Interviewer: The target is a DUF1311 domain-containing protein from Alphaproteobacteria.

Target sequence: MLGQVDAAFAKALDAAITEDASYSSVMSRKNEPVDPKFLVAPALKQAQEGWLQYLKNQCRAEGETRHGGSGTDSINSLCRYRLAKQRLAELETTISLIQR

Starting minibinder: MTIREQIKEKANQFLPILRYAHSEFDSGEMPQDDLEEIAEAVVSDVESAAEDGELDPFSDSNFKEYLSVLIEPLSDQPGEGIEEAIASLAALAN

Designer: All structures and binding effects here come from computation rather than measurement.

Interviewer: The first round is E24L/E29S/I38A. Binder E24 hydrogen-bonds to target Y81, E24 and E29 form salt bridges with target K85, and I38 rests against target S77 and L78.

Designer: It comes out far behind the starting design in the prediction, with no reliable placement on the target. Losing both partners for K85 and shrinking a hydrophobic contact could each contribute.

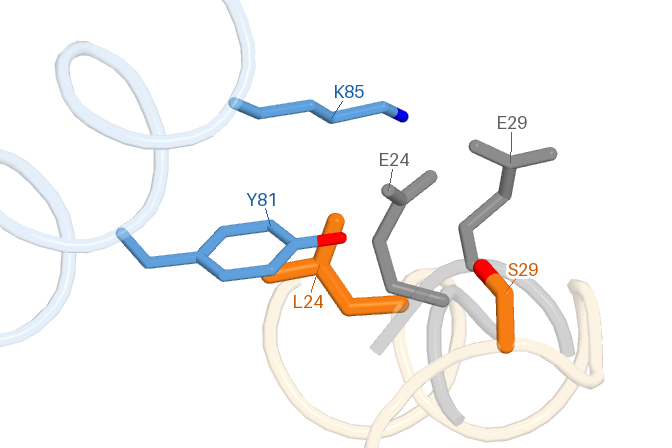
E24L/E29S overlaid on the parent's pose near target Y81 and K85, with old side chains gray, new ones orange and target residues blue. The close-ups each come from a single predicted structure, whose polar contacts are dashed; the discussion ignores those that don't recur across predictions.

Interviewer: What about Q13Y/I17V/A41P? Q13 hydrogen-bonds to the backbone of target S70, while I17 touches target L78 and A41 target D73.

Designer: The prediction puts it well behind the parent. Y13 lies against target R66, but V17 and P41 only graze the target, and binder S44 and D45 lose hydrogen bonds to D73. Proline may distort the second helix, and valine may be too short.

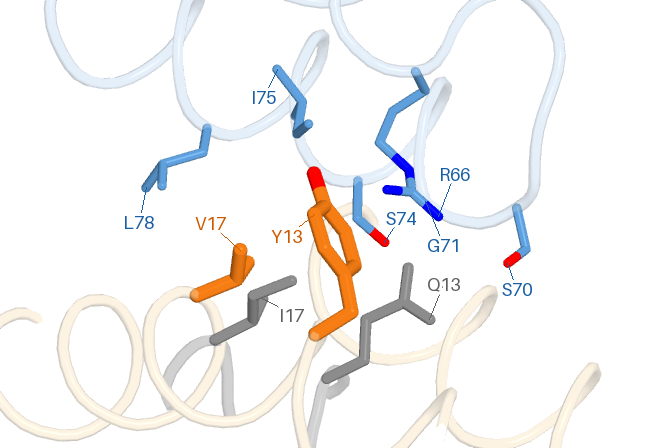
Q13Y/I17V with target R66, S70, S74 and L78.

Interviewer: Next is E24Y/M30Y/A49N. E24 holds target Y81 and K85, M30 also leans on Y81, and A49 brushes target S70.

Designer: This falls far behind, and no dependable complex is predicted. Tyrosine cannot replace E24's salt bridge, and two new rings might crowd Y81.

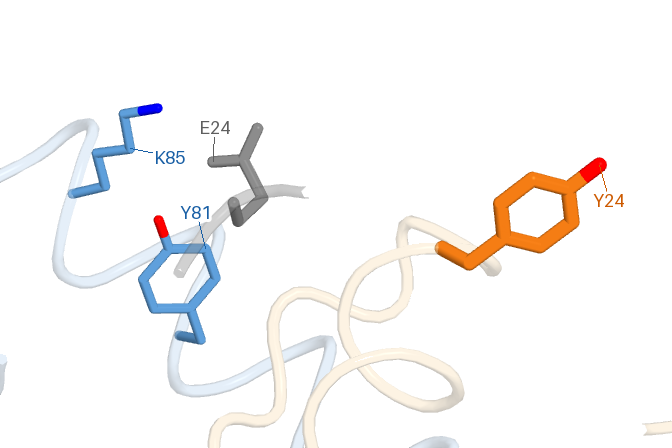
E24Y overlaid on the parent's pose, beside target Y81 and K85.

Interviewer: And F14D/V42N? Both old residues lightly touch target S74, and F14 also grazes target G71.

Designer: Again the variant trails badly, its predicted position uncertain. Such light contacts hardly explain that. Possibly these hydrophobic residues support the binder's own helix packing, which polar replacements would disturb.

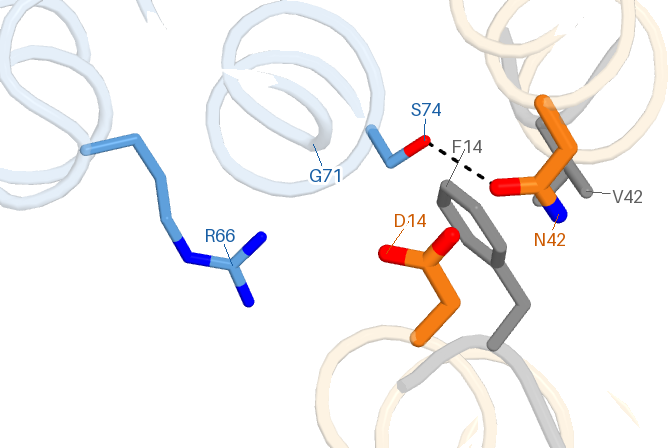
F14D/V42N with target R66, G71 and S74.

Interviewer: A50I/D52N alters two positions in the second helix, neither in steady contact with the target.

Designer: It comes out ahead in the prediction and becomes the parent. I50 stays clear of the target, N52 just reaches target S70, and binder E54 gains a hydrogen bond to S70. The pair may settle the end of the helix against that target loop, though neither change is tested alone.

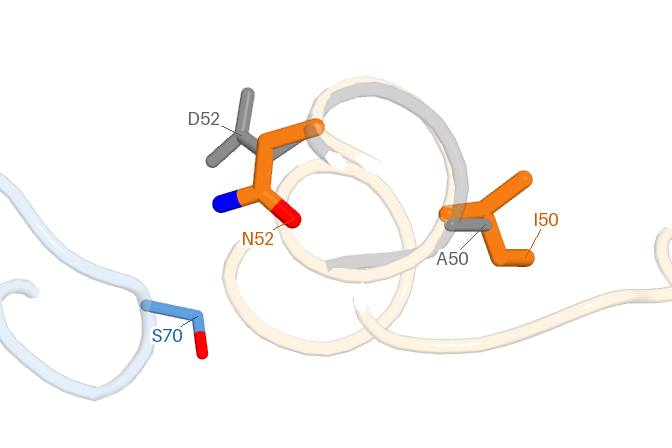
D52N/A50I near target S70.

Interviewer: Then comes F14L/D34I/I38E. F14 now rests on target G71, and I38 on target S77 and L78. D34 hydrogen-bonds to the backbone of target M1 and touches target Y81.

Designer: The prediction leaves it far behind, without a trustworthy pose. Glutamate would put a charge against hydrophobic L78, and isoleucine cannot make D34's hydrogen bond. Either could be costly, as could losing F14's ring.

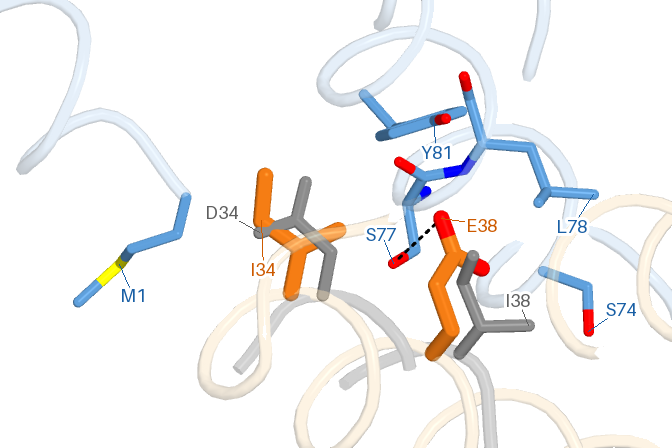
I38E/D34I with target M1, S77, L78 and Y81.

Interviewer: How does A41S/E54M fare? A41 sits against target D73, and E54 hydrogen-bonds to target S70.

Designer: It finishes behind the parent in the prediction. S41 adds hydrogen bonds to the D73 backbone and target S77, but M54 has no lasting contact, and binder K10 also lets go of S70. The new bonds may not repay the loss at that loop.

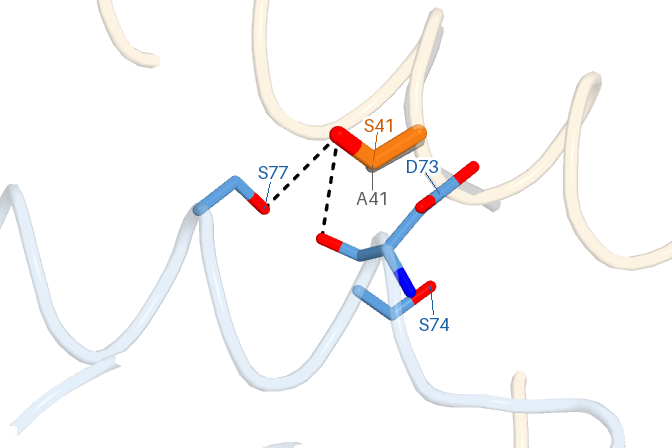
A41S beside target D73, S74 and S77.

Interviewer: Now E24K/E29A/E37R. E24 and E29 pair with target K85, and E37 pairs with target R80 while touching target S77.

Designer: Far behind in the prediction, with no convincing docked arrangement. All three salt bridges lose their acid, and positive side chains would now face positive target residues, so repulsion is a likely contributor.

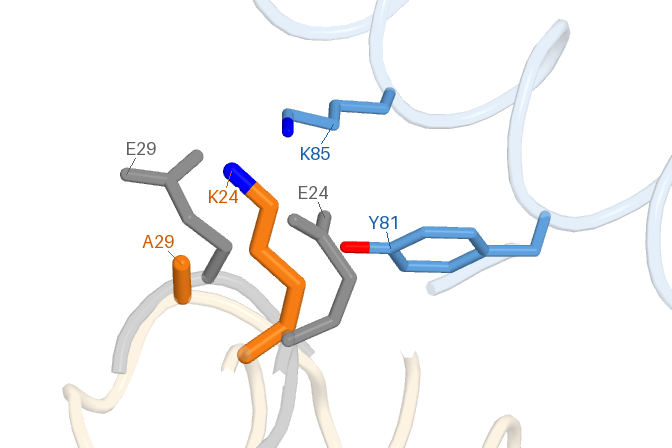
E24K/E29A overlaid on the parent's pose, near target Y81 and K85.

Interviewer: S75E/Q77M/E83K changes the binder's third helix, the following loop and its fourth helix. None of these residues steadily touches the target.

Designer: This one moves ahead in the prediction, so all three changes carry forward. The new residues also make no steady target contact. Binder K10 loses both its hydrogen bond to target S70 and its unfavorable closeness to target R66. The contacts offer no clear explanation, and the effect may lie within the binder's fold.

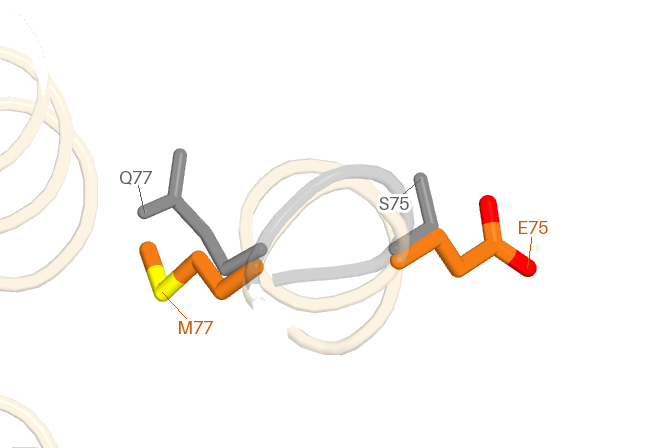
The binder around S75E/Q77M, with no target residue close enough to draw.

Interviewer: What happens with D34I/S44H/E54L? The old side chains hydrogen-bond to the target's M1 backbone, D73 and S70, respectively.

Designer: It drops a long way behind in the prediction. I34 still touches target M1 and Y81 but lacks the hydrogen bond, H44 keeps its bond to D73, and L54 loses S70. Binder I38 also slips off target L78. Losing polar anchors at both ends of the second helix plausibly loosens its fit.

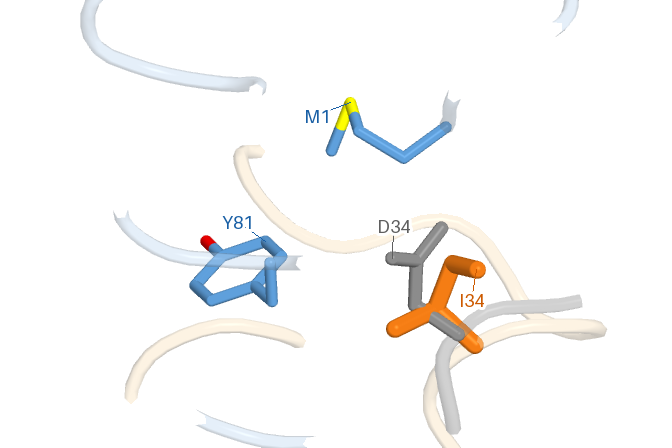
D34I with target M1 and Y81.

Interviewer: H22K/S23K/S88T involves three binder residues with no steady target contact.

Designer: The prediction has it about level with the parent, which stays. The replacements make no lasting contact either, which may be why so little changes.

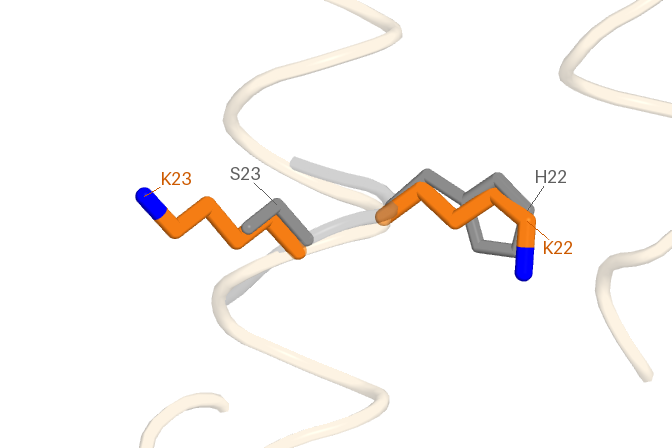
H22K/S23K, with no target residue near enough to show.

Interviewer: And just S23K/S88T, at two of those same positions?

Designer: Roughly a tie in the prediction, so the parent stands. Neither new residue engages the target, and a backbone hydrogen bond from binder E29 to target Y81 disappears at little apparent cost. Including H22K or leaving it out seems to matter little.

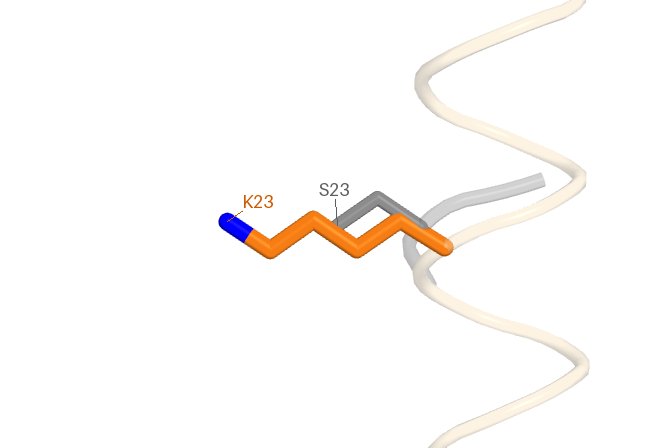
S23K, with no target residue in drawing range.

Interviewer: Next, M1N/A39V/E51A, where M1 is the binder's own first residue. None of the three holds a target contact.

Designer: It comes out neither ahead nor behind in the prediction and is not kept. The new side chains form no steady contacts, and the binder appears to tolerate them.

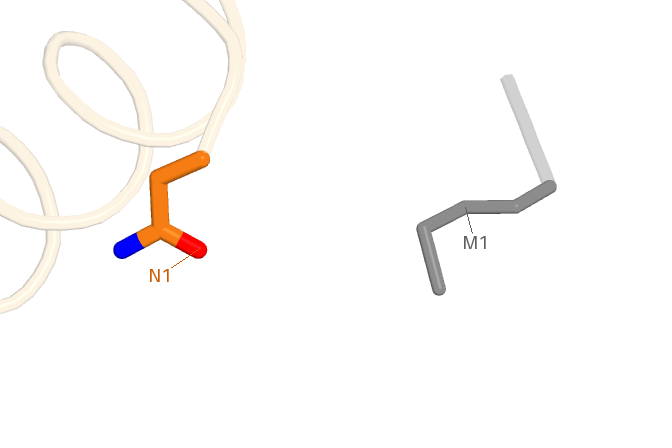
M1N with the old binder overlaid on the new pose, and no target residue close enough to draw.

Interviewer: What about S23K/Y66F? Binder S23 and Y66 both lack steady contact with the target.

Designer: The pair comes out ahead in the prediction and forms the new parent. Neither replacement engages the target. Binder K10 regains its bond to target S70, along with its proximity to target R66, while E29's backbone bond to target Y81 goes. Since S23K brings no gain in its earlier combinations, I suspect Y66F, perhaps through better internal packing without the hydroxyl, but it is never tested alone.

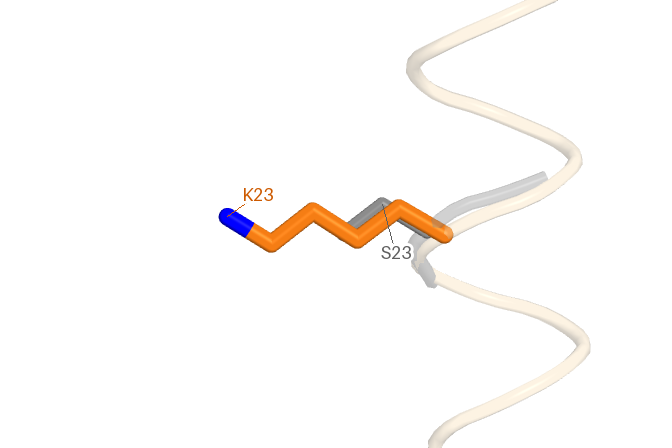
The binder around S23K, with no target residue nearby to draw.

Interviewer: Then F14Y/E29D/S44K. F14 lies on target G71, E29 pairs with target K85, and S44 hydrogen-bonds to target D73.

Designer: In the prediction it lands behind the parent. Y14 adds a hydrogen bond to the G71 backbone and D29 keeps the salt bridge, but K44 only skims D73. Despite its complementary charge, lysine may be too long and flexible to replace serine's close contact.

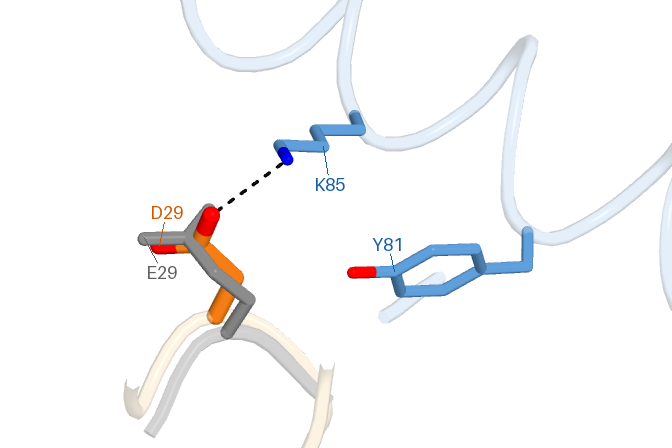
E29D with target Y81 and K85.

Interviewer: How about I17R/A49S? I17 rests against target L78, and A49 is in faint contact with target S70.

Designer: The parent stays ahead in the prediction. R17 hydrogen-bonds to the target's G71 backbone and S74 and touches its I75 and L78, while S49 bonds to S70. However, binder K10, Q13 and E54 each lose a hydrogen bond to S70. The newcomers seem to disrupt an existing network, and arginine may pay a price for burying its charge.

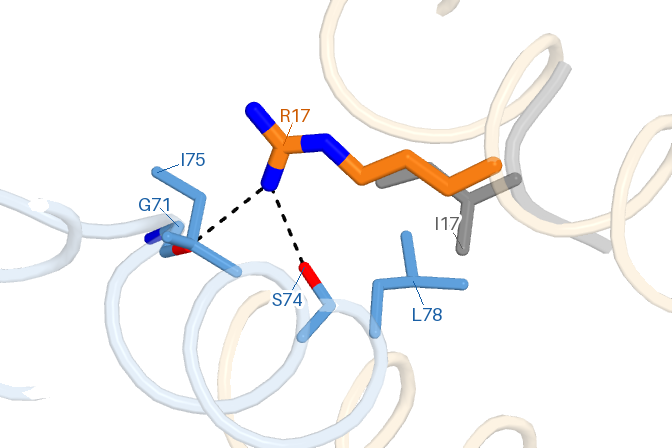
I17R among target G71, S74, I75 and L78.

Interviewer: And E29Q/P31L/E37M? E29 and E37 form salt bridges with target K85 and R80, respectively, and P31 touches target M1.

Designer: It comes out behind in the prediction. Q29 hydrogen-bonds to K85 and, through its backbone, to target Y81. L31 meets target Q4 instead of M1, and M37 keeps only the contact with target S77. Neutral contacts probably fail to compensate for the salt bridges, although losing proline could also loosen the loop.

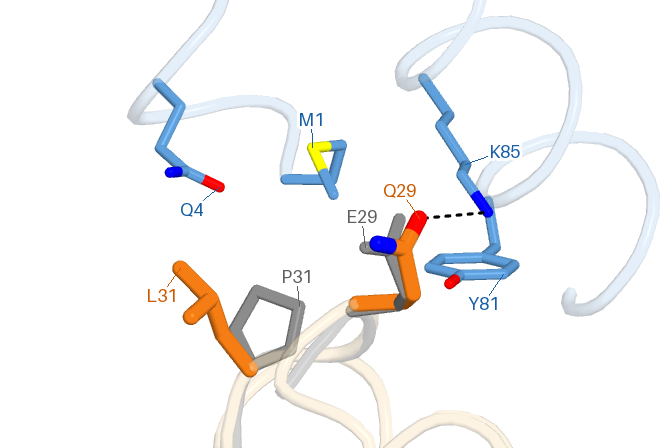
E29Q/P31L with target M1, Q4, Y81 and K85.

Interviewer: Which design is best overall?

Designer: The one carrying S23K/A50I/D52N/Y66F/S75E/Q77M/E83K. It comes out far ahead of the start in the prediction, with a confidently modelled interface.

Final sequence: MTIREQIKEKANQFLPILRYAHKEFDSGEMPQDDLEEIAEAVVSDVESAIENGELDPFSDSNFKEFLSVLIEPLEDMPGEGIKEAIASLAALAN

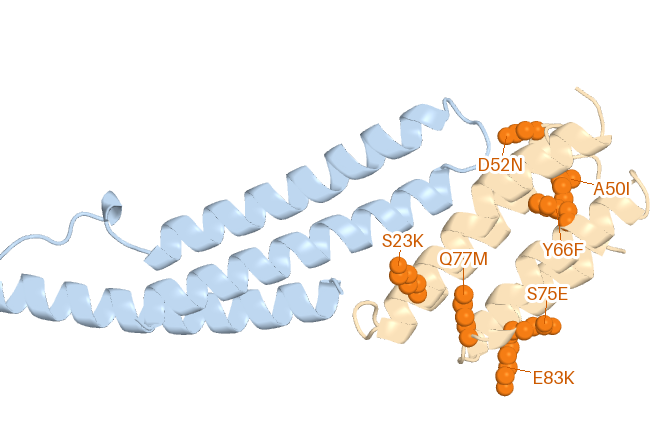
The whole final complex, with the target pale blue, the binder pale orange and side chains that differ from the start as orange spheres.

Interviewer: So what does this target want from a binder?

Designer: The predictions favor a hydrophobic center with polar anchors around it. Binder I17, Y20 and I38 cover target L78, Y20 and M30 meet target Y81, and F14 lies on target G71. Acids at binder positions 24 and 29 pair with target K85, and another at 37 pairs with target R80. D34 holds the backbone of target M1.

Small residues at binder positions 41 and 44 fit against target D73, while D45 hydrogen-bonds along the target backbone from G71 to S74. Binder K10, Q13 and E54 supply hydrogen bonds to target S70.

The predictions disfavor removing or reversing those acids, shrinking or charging the hydrophobic residues, placing proline in the second helix, and adding hydrogen bonds at the expense of existing ones. Because the changes come in groups, these individual preferences remain inferences. Every predicted gain comes from keeping the main contact residues and changing positions at the rim or away from the target.